The target was EIIBCA-Bgl from Bacillales.

Target sequence: MLSPLAGDVVKLSSISDVAFSSGSLGQGVAIEPTEGRLVAPVSGTVSALFPTHHAIGITTETGAEVLIHIGMDTVQLEGKHFKAHVAQGEFVEKGQLLIEFDLDAIIRSGRALTTPVIVTNRKQIAPSQASRVQTGEALFVINE

Starting minibinder sequence: QYHPSGAFIDLMEFVAREAVIESGNPKLYELVRKAIEERFQENGGRDSFSEQMKLAKEVMAAQ

Backbone model:
């Protein structure tokens, strides 16, 4: 599974929102993005595209569900500063641009950019040891 | 009583909206929200997004 974002890799346990930090929504990492581009970490179907475009879910051919949630409380921006390039139900290839977002505008709104990247329905993942990634670098391996 | 986080509410509302869109039945919004929140309380303040999606389909099938 490739990194969907360029930025600093941080632990989910460090996130203030308990649904992410407790692991109850799934296992993974978070990224503090340095660029406002989110690309597909895996090939699959866009199984969830939130109407405000701050979060997206991709389901692989094997049924693994990857959820990427851009920032904290960013649903409250009501779609401002996000632009989706895909539609729900669309098949995407890994590396394909999915969402563009305005980092500076989100920061100016008083919201964190911390972006969980989690697998919601798998208990075994092997995260990369990297502390910083570019889009398309390995982020973690999903074990079946 | 367990209090849902902002992330949990965001995901729950998405799932409830999708149930309405898929079924064409506006009553499913509140039915799905209620079911997800009840399971969250039963599970000690835990529920995964994939489990919320499964529960929504169960609620839809019961209609």
């Amino acid at each position: 599974m490739l990194s969907p974002l360029a930025g600093d890799v941080v632990k989910l346990s460090s996130i203030s929102d308990v649904a992410f930090s407790s692991g109850s929504l799934g296992q993974g990492v978070a990224i503090e993005p340095t660029e406002g581009r989110l690309v597909a970490p895996v090939s699959g179907t866009v199984s969830a595209l939130f109407p405000t475009h701050h979060a997206i879910g991709i389901t692989t051919e094997t049924g693994a569900e990857v959820l990427i949630h851009i920032g904290m409380d960013t649903v409250q921006l009501e779609g401002k500063h996000f632009k989706a390039h895909v539609a729900q139900g669309e098949f995407v290839e890994k590396g394909q641009l999915l969402i563009e977002f305005d980092l500076d505008a989100i920061i100016r709104s008083g919201r964190a950019l911390t972006t969980p990247v989690i697998v919601t329905n798998r208990k075994q993942i092997a995260p990369s040891q990297a502390s910083r990634v570019q889009t398309g670098e390995a982020l973690f391996v999903i074990n079946e | 009583q367990y209090h849902p986080s902002g992330a949990f509410i965001d995901l729950m509302e998405f799932v409830a909206r999708e149930a309405v869109i898929e079924s064409g039945n506006p009553k499913l919004y509140e039915l799905v929200r209620k079911a997800i929140e009840e399971r969250f309380q039963e599970n000690g303040g835990r529920d995964s997004f994939s489990e919320q999606m499964k529960l929504a389909k169960e609620v839809m099938a019961a209609q």

All structures and binding outcomes were predicted by computation rather than measured.

## Mutant 1

Against the starting design, Phe8→Tyr/Asp47→Thr was predicted to tie on binding. In the binder's first helix, Phe8 had grazed target Ala19, and tyrosine added only a marginal contact with target Leu25. Loop residue 47 stayed at the fringe of target Ser24 and Leu25. Binder Ser50 gained a hydrogen bond to the backbone of target Thr120, without evident benefit, and the starting design remained the current lead.

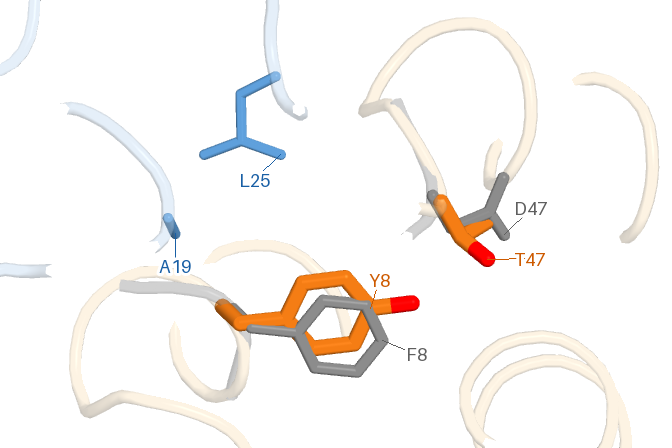
Phe8→Tyr/Asp47→Thr near target Ala19 and Leu25, with old side chains in gray, new ones in orange and target residues in blue. Throughout, dashed lines are the polar contacts of just the one model drawn; the text counts only contacts that most of the models share.

## Mutant 2

Mutant Arg46→Gln/Gln52→Met behaved as an improved binder in the predictions. Glutamine at loop position 46 rested against target Ser24 as arginine had, but without the positive charge. In the third helix, Met52 brushed target Leu25, whereas Gln52 had made no lasting contact. Binder Ser50 also packed against target Thr120 and hydrogen-bonded to its backbone. Neither edit could be credited alone, and both were carried forward.

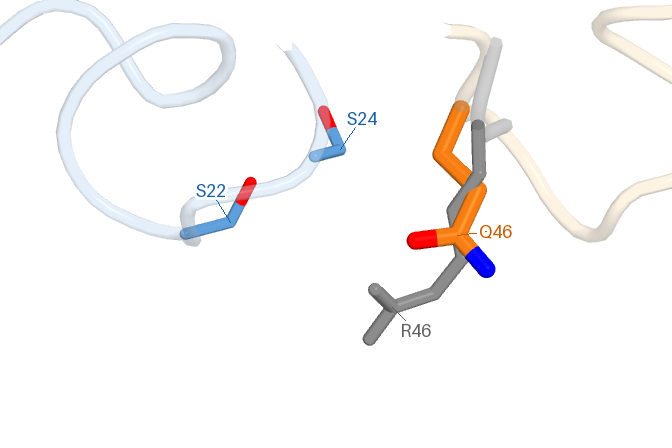
Arg46→Gln beside target Ser22 and Ser24.

## Mutant 3

The Leu11→Ala/Glu18→Gln change was neutral for predicted binding. Alanine gave up most of leucine's packing against target Leu25, Phe50 and Leu67, and glutamine lost the hydrogen bond from binder Glu18 to target Gln88. Meanwhile, binder Asp47 gained a backbone hydrogen bond to target Ser24. The lost contacts may have been dispensable, or offset by this gain. Neither edit was retained.

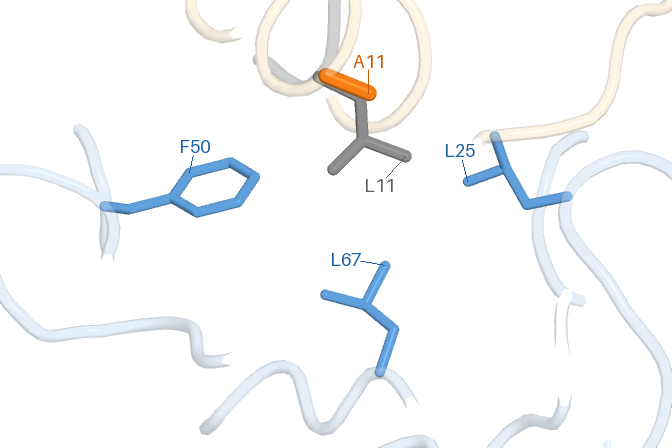
Leu11→Ala with target Leu25, Phe50 and Leu67.

## Mutant 4

Against the current lead, Ser5→Asp/Glu18→Thr was predicted to lose heavily on binding. Binder Ser5 and Glu18 had hydrogen-bonded to target Asp17 and Gln88, respectively. The mutant could not be placed reliably on the target, so its contacts were unknown. Repulsion between the new aspartate and target Asp17 was a plausible cause, although the shorter side chain at position 18 may have contributed. Both edits were discarded.

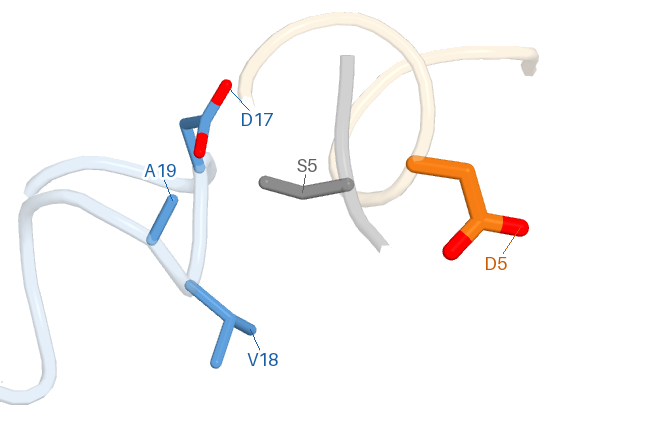
Ser5→Asp near target Asp17, Val18 and Ala19.

## Mutant 5

Mutant Asn43→Gln/Asp47→Leu was modelled as a greatly improved binder and became the current lead. Position 43, in the second helix, had no persistent target contact with either side chain. Asp47 had only skimmed target Ser24 and Leu25, whereas Leu47 made a backbone hydrogen bond to Ser24. Its neighbour, binder Ser48, gained hydrogen bonds to the backbones of target Ser24 and Thr120, and binder Phe14 added packing against target Leu49. Because a leucine side chain cannot hydrogen-bond, the pair of edits may have acted by seating the loop more favourably.

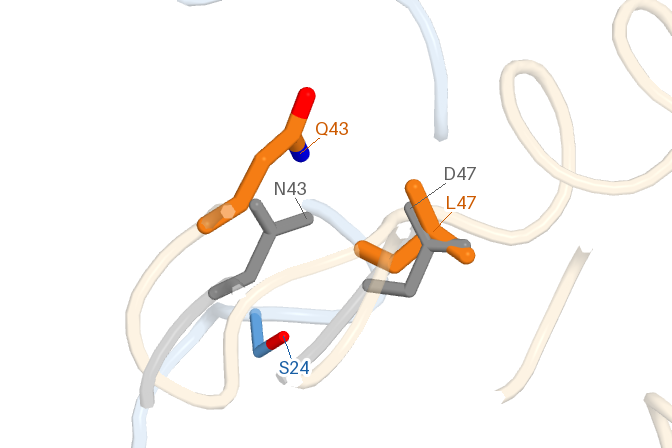
Asn43→Gln/Asp47→Leu with target Ser24.

## Mutant 6

The Ser48→Leu/Phe49→Tyr change severely hurt predicted binding and was not kept. Binder Ser48 had lain against target Leu25 while bonding to target Ser24 and Thr120, and binder Phe49 had covered target Ala48, Phe50, Leu67 and Thr120. No dependable arrangement emerged for the mutant. Leucine replaced a small polar residue with bulk, and tyrosine brought a hydroxyl to a largely nonpolar patch; either could have spoiled the fit.

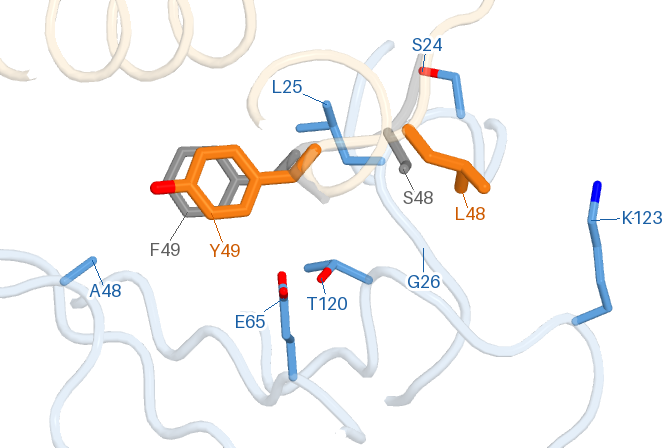
Ser48→Leu/Phe49→Tyr among target residues including Ser24, Leu25, Ala48 and Thr120.

## Mutant 7

Compared with the current lead, Asp10→Asn/Glu18→Phe was expected to bind far more weakly. Binder Asp10 had hydrogen-bonded to target His54 and packed against target Val75, while Glu18 had bonded to target Gln88. The mutant's position on the target was uncertain. Asparagine preserved aspartate's size but not its charge, and phenylalanine offered no polar group, so either loss might have mattered. The lead was unchanged.

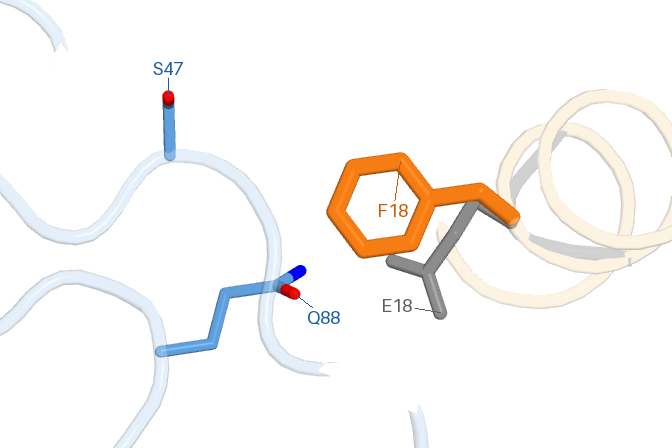
Glu18→Phe near target Ser47 and Gln88, with the mutant overlaid on the earlier design's pose.

## Mutant 8

Mutant Leu31→Lys/Leu47→Met was computed to bind about as well as the current lead and was not adopted. Position 31, in the second helix, engaged the target in neither form. Met47 lost the backbone hydrogen bond to target Ser24 and only grazed that residue and target Leu25. This suggested that neither leucine itself nor that particular bond was essential.

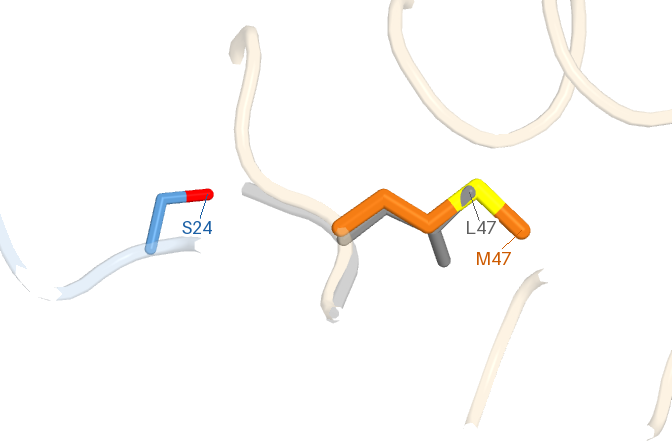
Leu47→Met beside target Ser24.

## Mutant 9

The Phe14→Val/Phe49→Trp change sharply weakened modelled binding. Binder Phe14 had spanned target Ala48, Leu49, Phe50 and Pro51, and binder Phe49 had occupied an overlapping patch extending to target Leu67 and Thr120. The new contacts could not be assigned with confidence. Valine may have been too small to replace one ring, or tryptophan too large to replace the other, and both phenylalanines were kept.

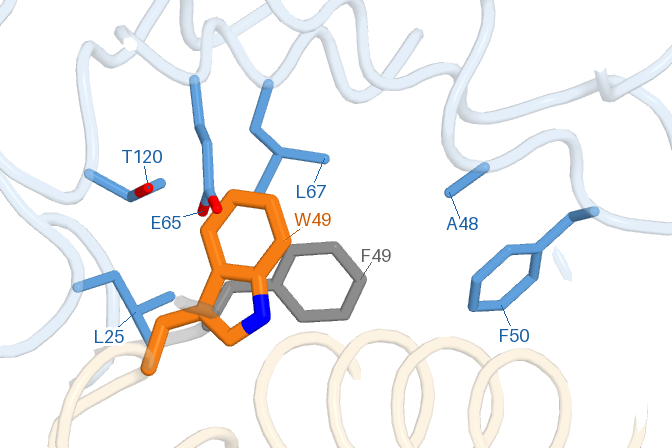
Phe49→Trp with target Leu25, Ala48, Phe50, Glu65, Leu67 and Thr120.

## Mutant 10

Against the current lead, Leu11→Ala/Glu37→Lys was predicted to win on binding, and both edits were carried forward. Leu11 had packed against target Leu25, Phe50 and Leu67, while alanine scarcely reached the first two. Position 37 made no stable target contact before or after. Elsewhere, binder Asp10 gained packing against target Phe50, and binder Phe49 formed a main-chain hydrogen bond with target Leu25, although binder Phe14 lost its contact with target Leu49.

A smaller residue at position 11 may have let its neighbours settle differently. However, the same alanine had only tied alongside Glu18→Gln in an earlier lead, so the benefit could have depended on the remodelled loop, on keeping Glu18 or on the charge reversal at position 37.

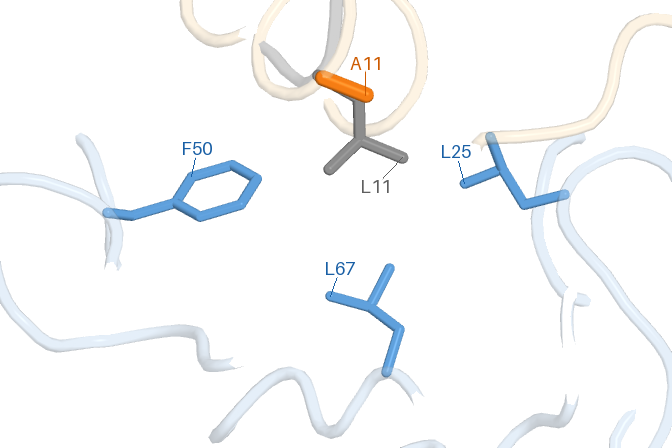
Leu11→Ala facing target Leu25, Phe50 and Leu67.

## Mutant 11

Mutant Ala7→Ser/Glu18→Gly behaved as a badly compromised binder in the predictions and was set aside. Binder Ala7 had sat against target Phe20 and made a backbone hydrogen bond to target Asp17, while Glu18 had bonded to target Gln88. With no trustworthy model of the new complex, the cause could only be inferred. A hydroxyl may have been unwelcome beside the aromatic ring, or glycine may have loosened the first helix while removing a polar contact.

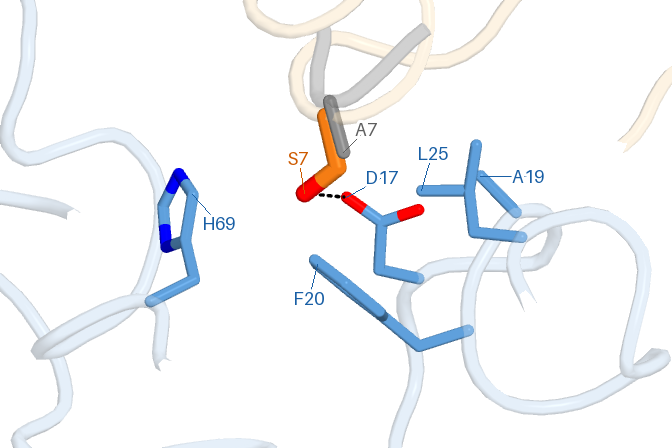
Ala7→Ser among target Asp17, Ala19, Phe20, Leu25 and His69.

## Mutant 12

The Asp10→Ser/Phe14→Tyr change greatly reduced predicted binding. Binder Asp10 had hydrogen-bonded to target His54 and His69 and lain against target Phe50 and Val75, while Phe14 had covered target Ala48, Phe50 and Pro51. The mutant's binding mode was unresolved. Serine was perhaps too short to bridge the histidines, and tyrosine's hydroxyl may have suited the nonpolar patch poorly. Neither edit was taken further.

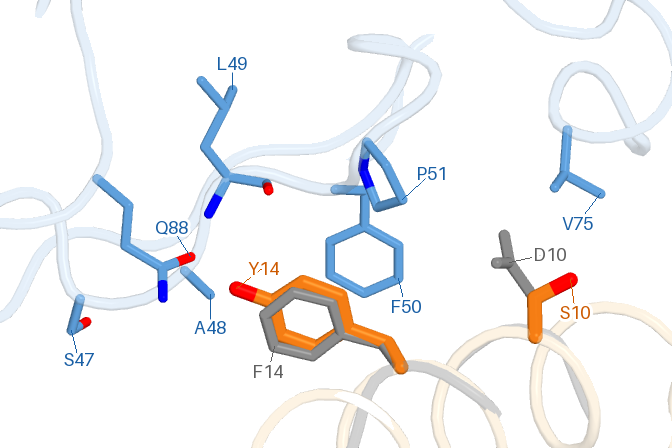
Asp10→Ser/Phe14→Tyr superimposed on the earlier design's pose, near target residues including Ala48, Phe50, Pro51 and Val75.

## Mutant 13

Relative to the current lead, Ser5→Arg/Ala11→Ile lost by a wide margin in computed binding and was dropped. Arginine exchanged serine's hydrogen bond to target Asp17 for glancing contacts with target Asp17, Val18 and Ala19. Isoleucine packed against target Leu25 and Phe50 more fully than alanine had, yet binder Asp10 lost its bonds to target His54 and His69 and its packing against Phe50. Added bulk at either position may have shifted the first helix away from the histidines.

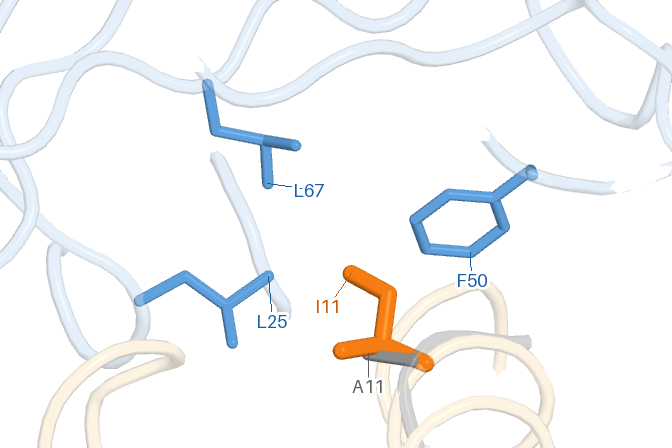
Ala11→Ile with target Leu25, Phe50 and Leu67.

## Mutant 14

Mutant Arg17→Glu/Gly45→Ser was modelled as a much poorer binder, and the current lead stood. Binder Arg17 had leaned on target Pro51, which the shorter, oppositely charged glutamate hardly reached. Ser45 made a backbone hydrogen bond to target Ser24, which glycine had only brushed, but binder Gln46 lost its packing there and binder Ser50 lost a hydrogen bond to target Thr120. The cost may have come from losing arginine, or from restricting a loop that needed glycine's flexibility.

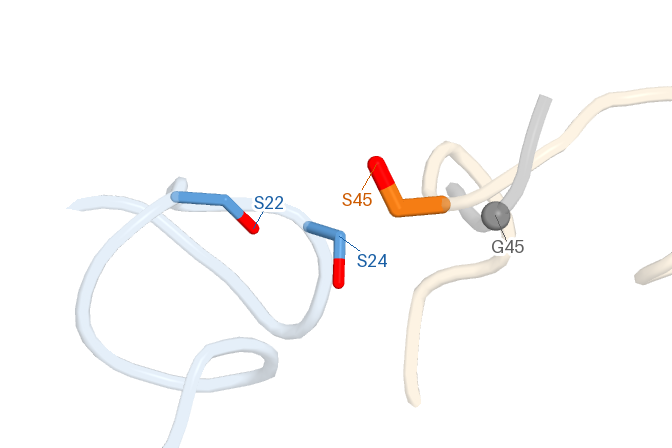
Gly45→Ser beside target Ser22 and Ser24.

## Mutant 15

The Asp10→Lys/Ser48→His change was predicted to be very damaging to binding and was rejected. Binder Asp10 had bridged target His54 and His69, and Ser48 had fastened the binder's loop to target Ser24 and Thr120. No convincing placement was found for the mutant. A long, positive lysine was probably a poor partner for the histidines, and a ring at position 48 may have crowded the closely approaching backbones.

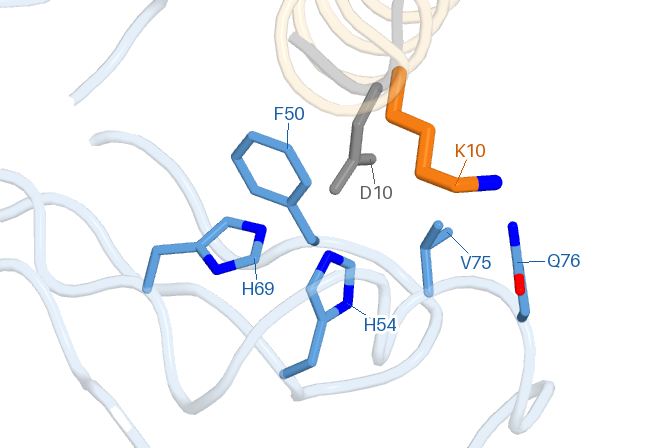
Asp10→Lys laid over the earlier design's pose, with target Phe50, His54, His69, Val75 and Gln76.

## Mutant 16

Against the current lead, Leu47→Arg/Phe49→Ser fell far behind in predicted binding and was not retained. Binder Leu47 and Phe49 had made backbone hydrogen bonds to target Ser24 and Leu25, respectively, and the ring had packed against target Ala48, Phe50, Leu67 and Thr120. The new interface was too uncertain to describe. Serine probably left that patch uncovered, although arginine may also have disturbed the loop.

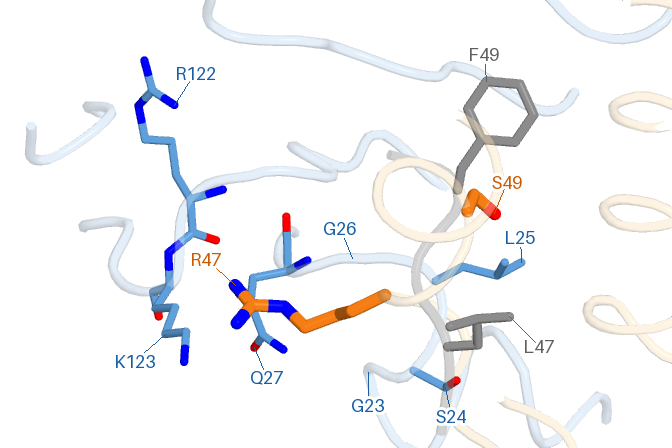
Leu47→Arg/Phe49→Ser near target residues including Ser24, Leu25, Arg122 and Lys123.

## The final design and the target's preferences

The best design overall was mutant 10, which carried Leu11→Ala/Glu37→Lys/Asn43→Gln/Arg46→Gln/Asp47→Leu/Gln52→Met relative to the start. Its interface was modelled with confidence, and its predicted binding was far better than that of the starting design.

Final sequence: QYHPSGAFIDAMEFVAREAVIESGNPKLYELVRKAIKERFQEQGGQLSFSEMMKLAKEVMAAQ

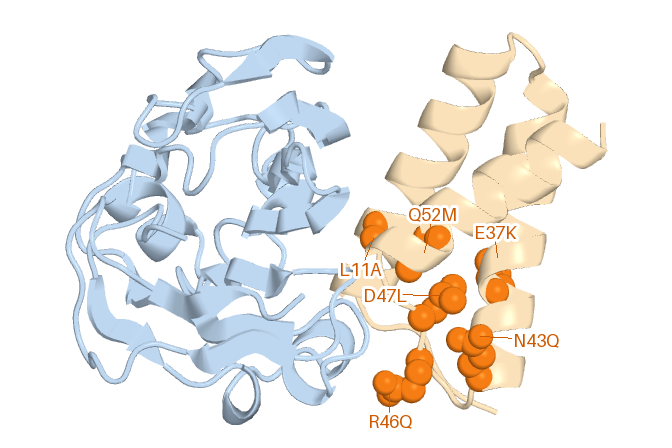
The whole final complex, with the target in pale blue, the binder in pale orange and side chains that differ from the start as orange spheres.

The predictions favoured a binder that held the target through two regions. The first lay in and just before the first helix, where a small hydrogen-bonding Ser5 met target Asp17, a small nonpolar Ala7 met target Phe20, and an acidic Asp10 bridged target His54 and His69. Further along, the ring of binder Phe14 covered target Ala48, Phe50 and Pro51, the long Arg17 rested on that proline, and the polar Glu18 reached target Gln88. Alanine sufficed at binder position 11, and glutamine was tolerated at position 18 in one pairing.

The second region ran from the binder's loop into its third helix. Here the models favoured uncharged Gln46 against target Ser24, leucine or methionine at position 47, and a small Ser48 bonded to the backbones of target Ser24 and Thr120. Binder Phe49 occupied the hydrophobic patch around target Phe50 and Leu67, while binder Ser50 hydrogen-bonded to target Glu65, Thr120 and Asn121.

Because every mutant carried two edits, preferences at single positions remained inferences. With that reservation, the predictions argued against charged residues at binder position 5, a polar residue at 7, loss of the carboxylate at 10, bulk at 48, replacement of Phe14 or Phe49, and an acidic residue at 17 combined with loss of Gly45. They favoured keeping the two phenylalanines and the aspartate in place, surrounded by residues small enough to let the binder lie close to the target.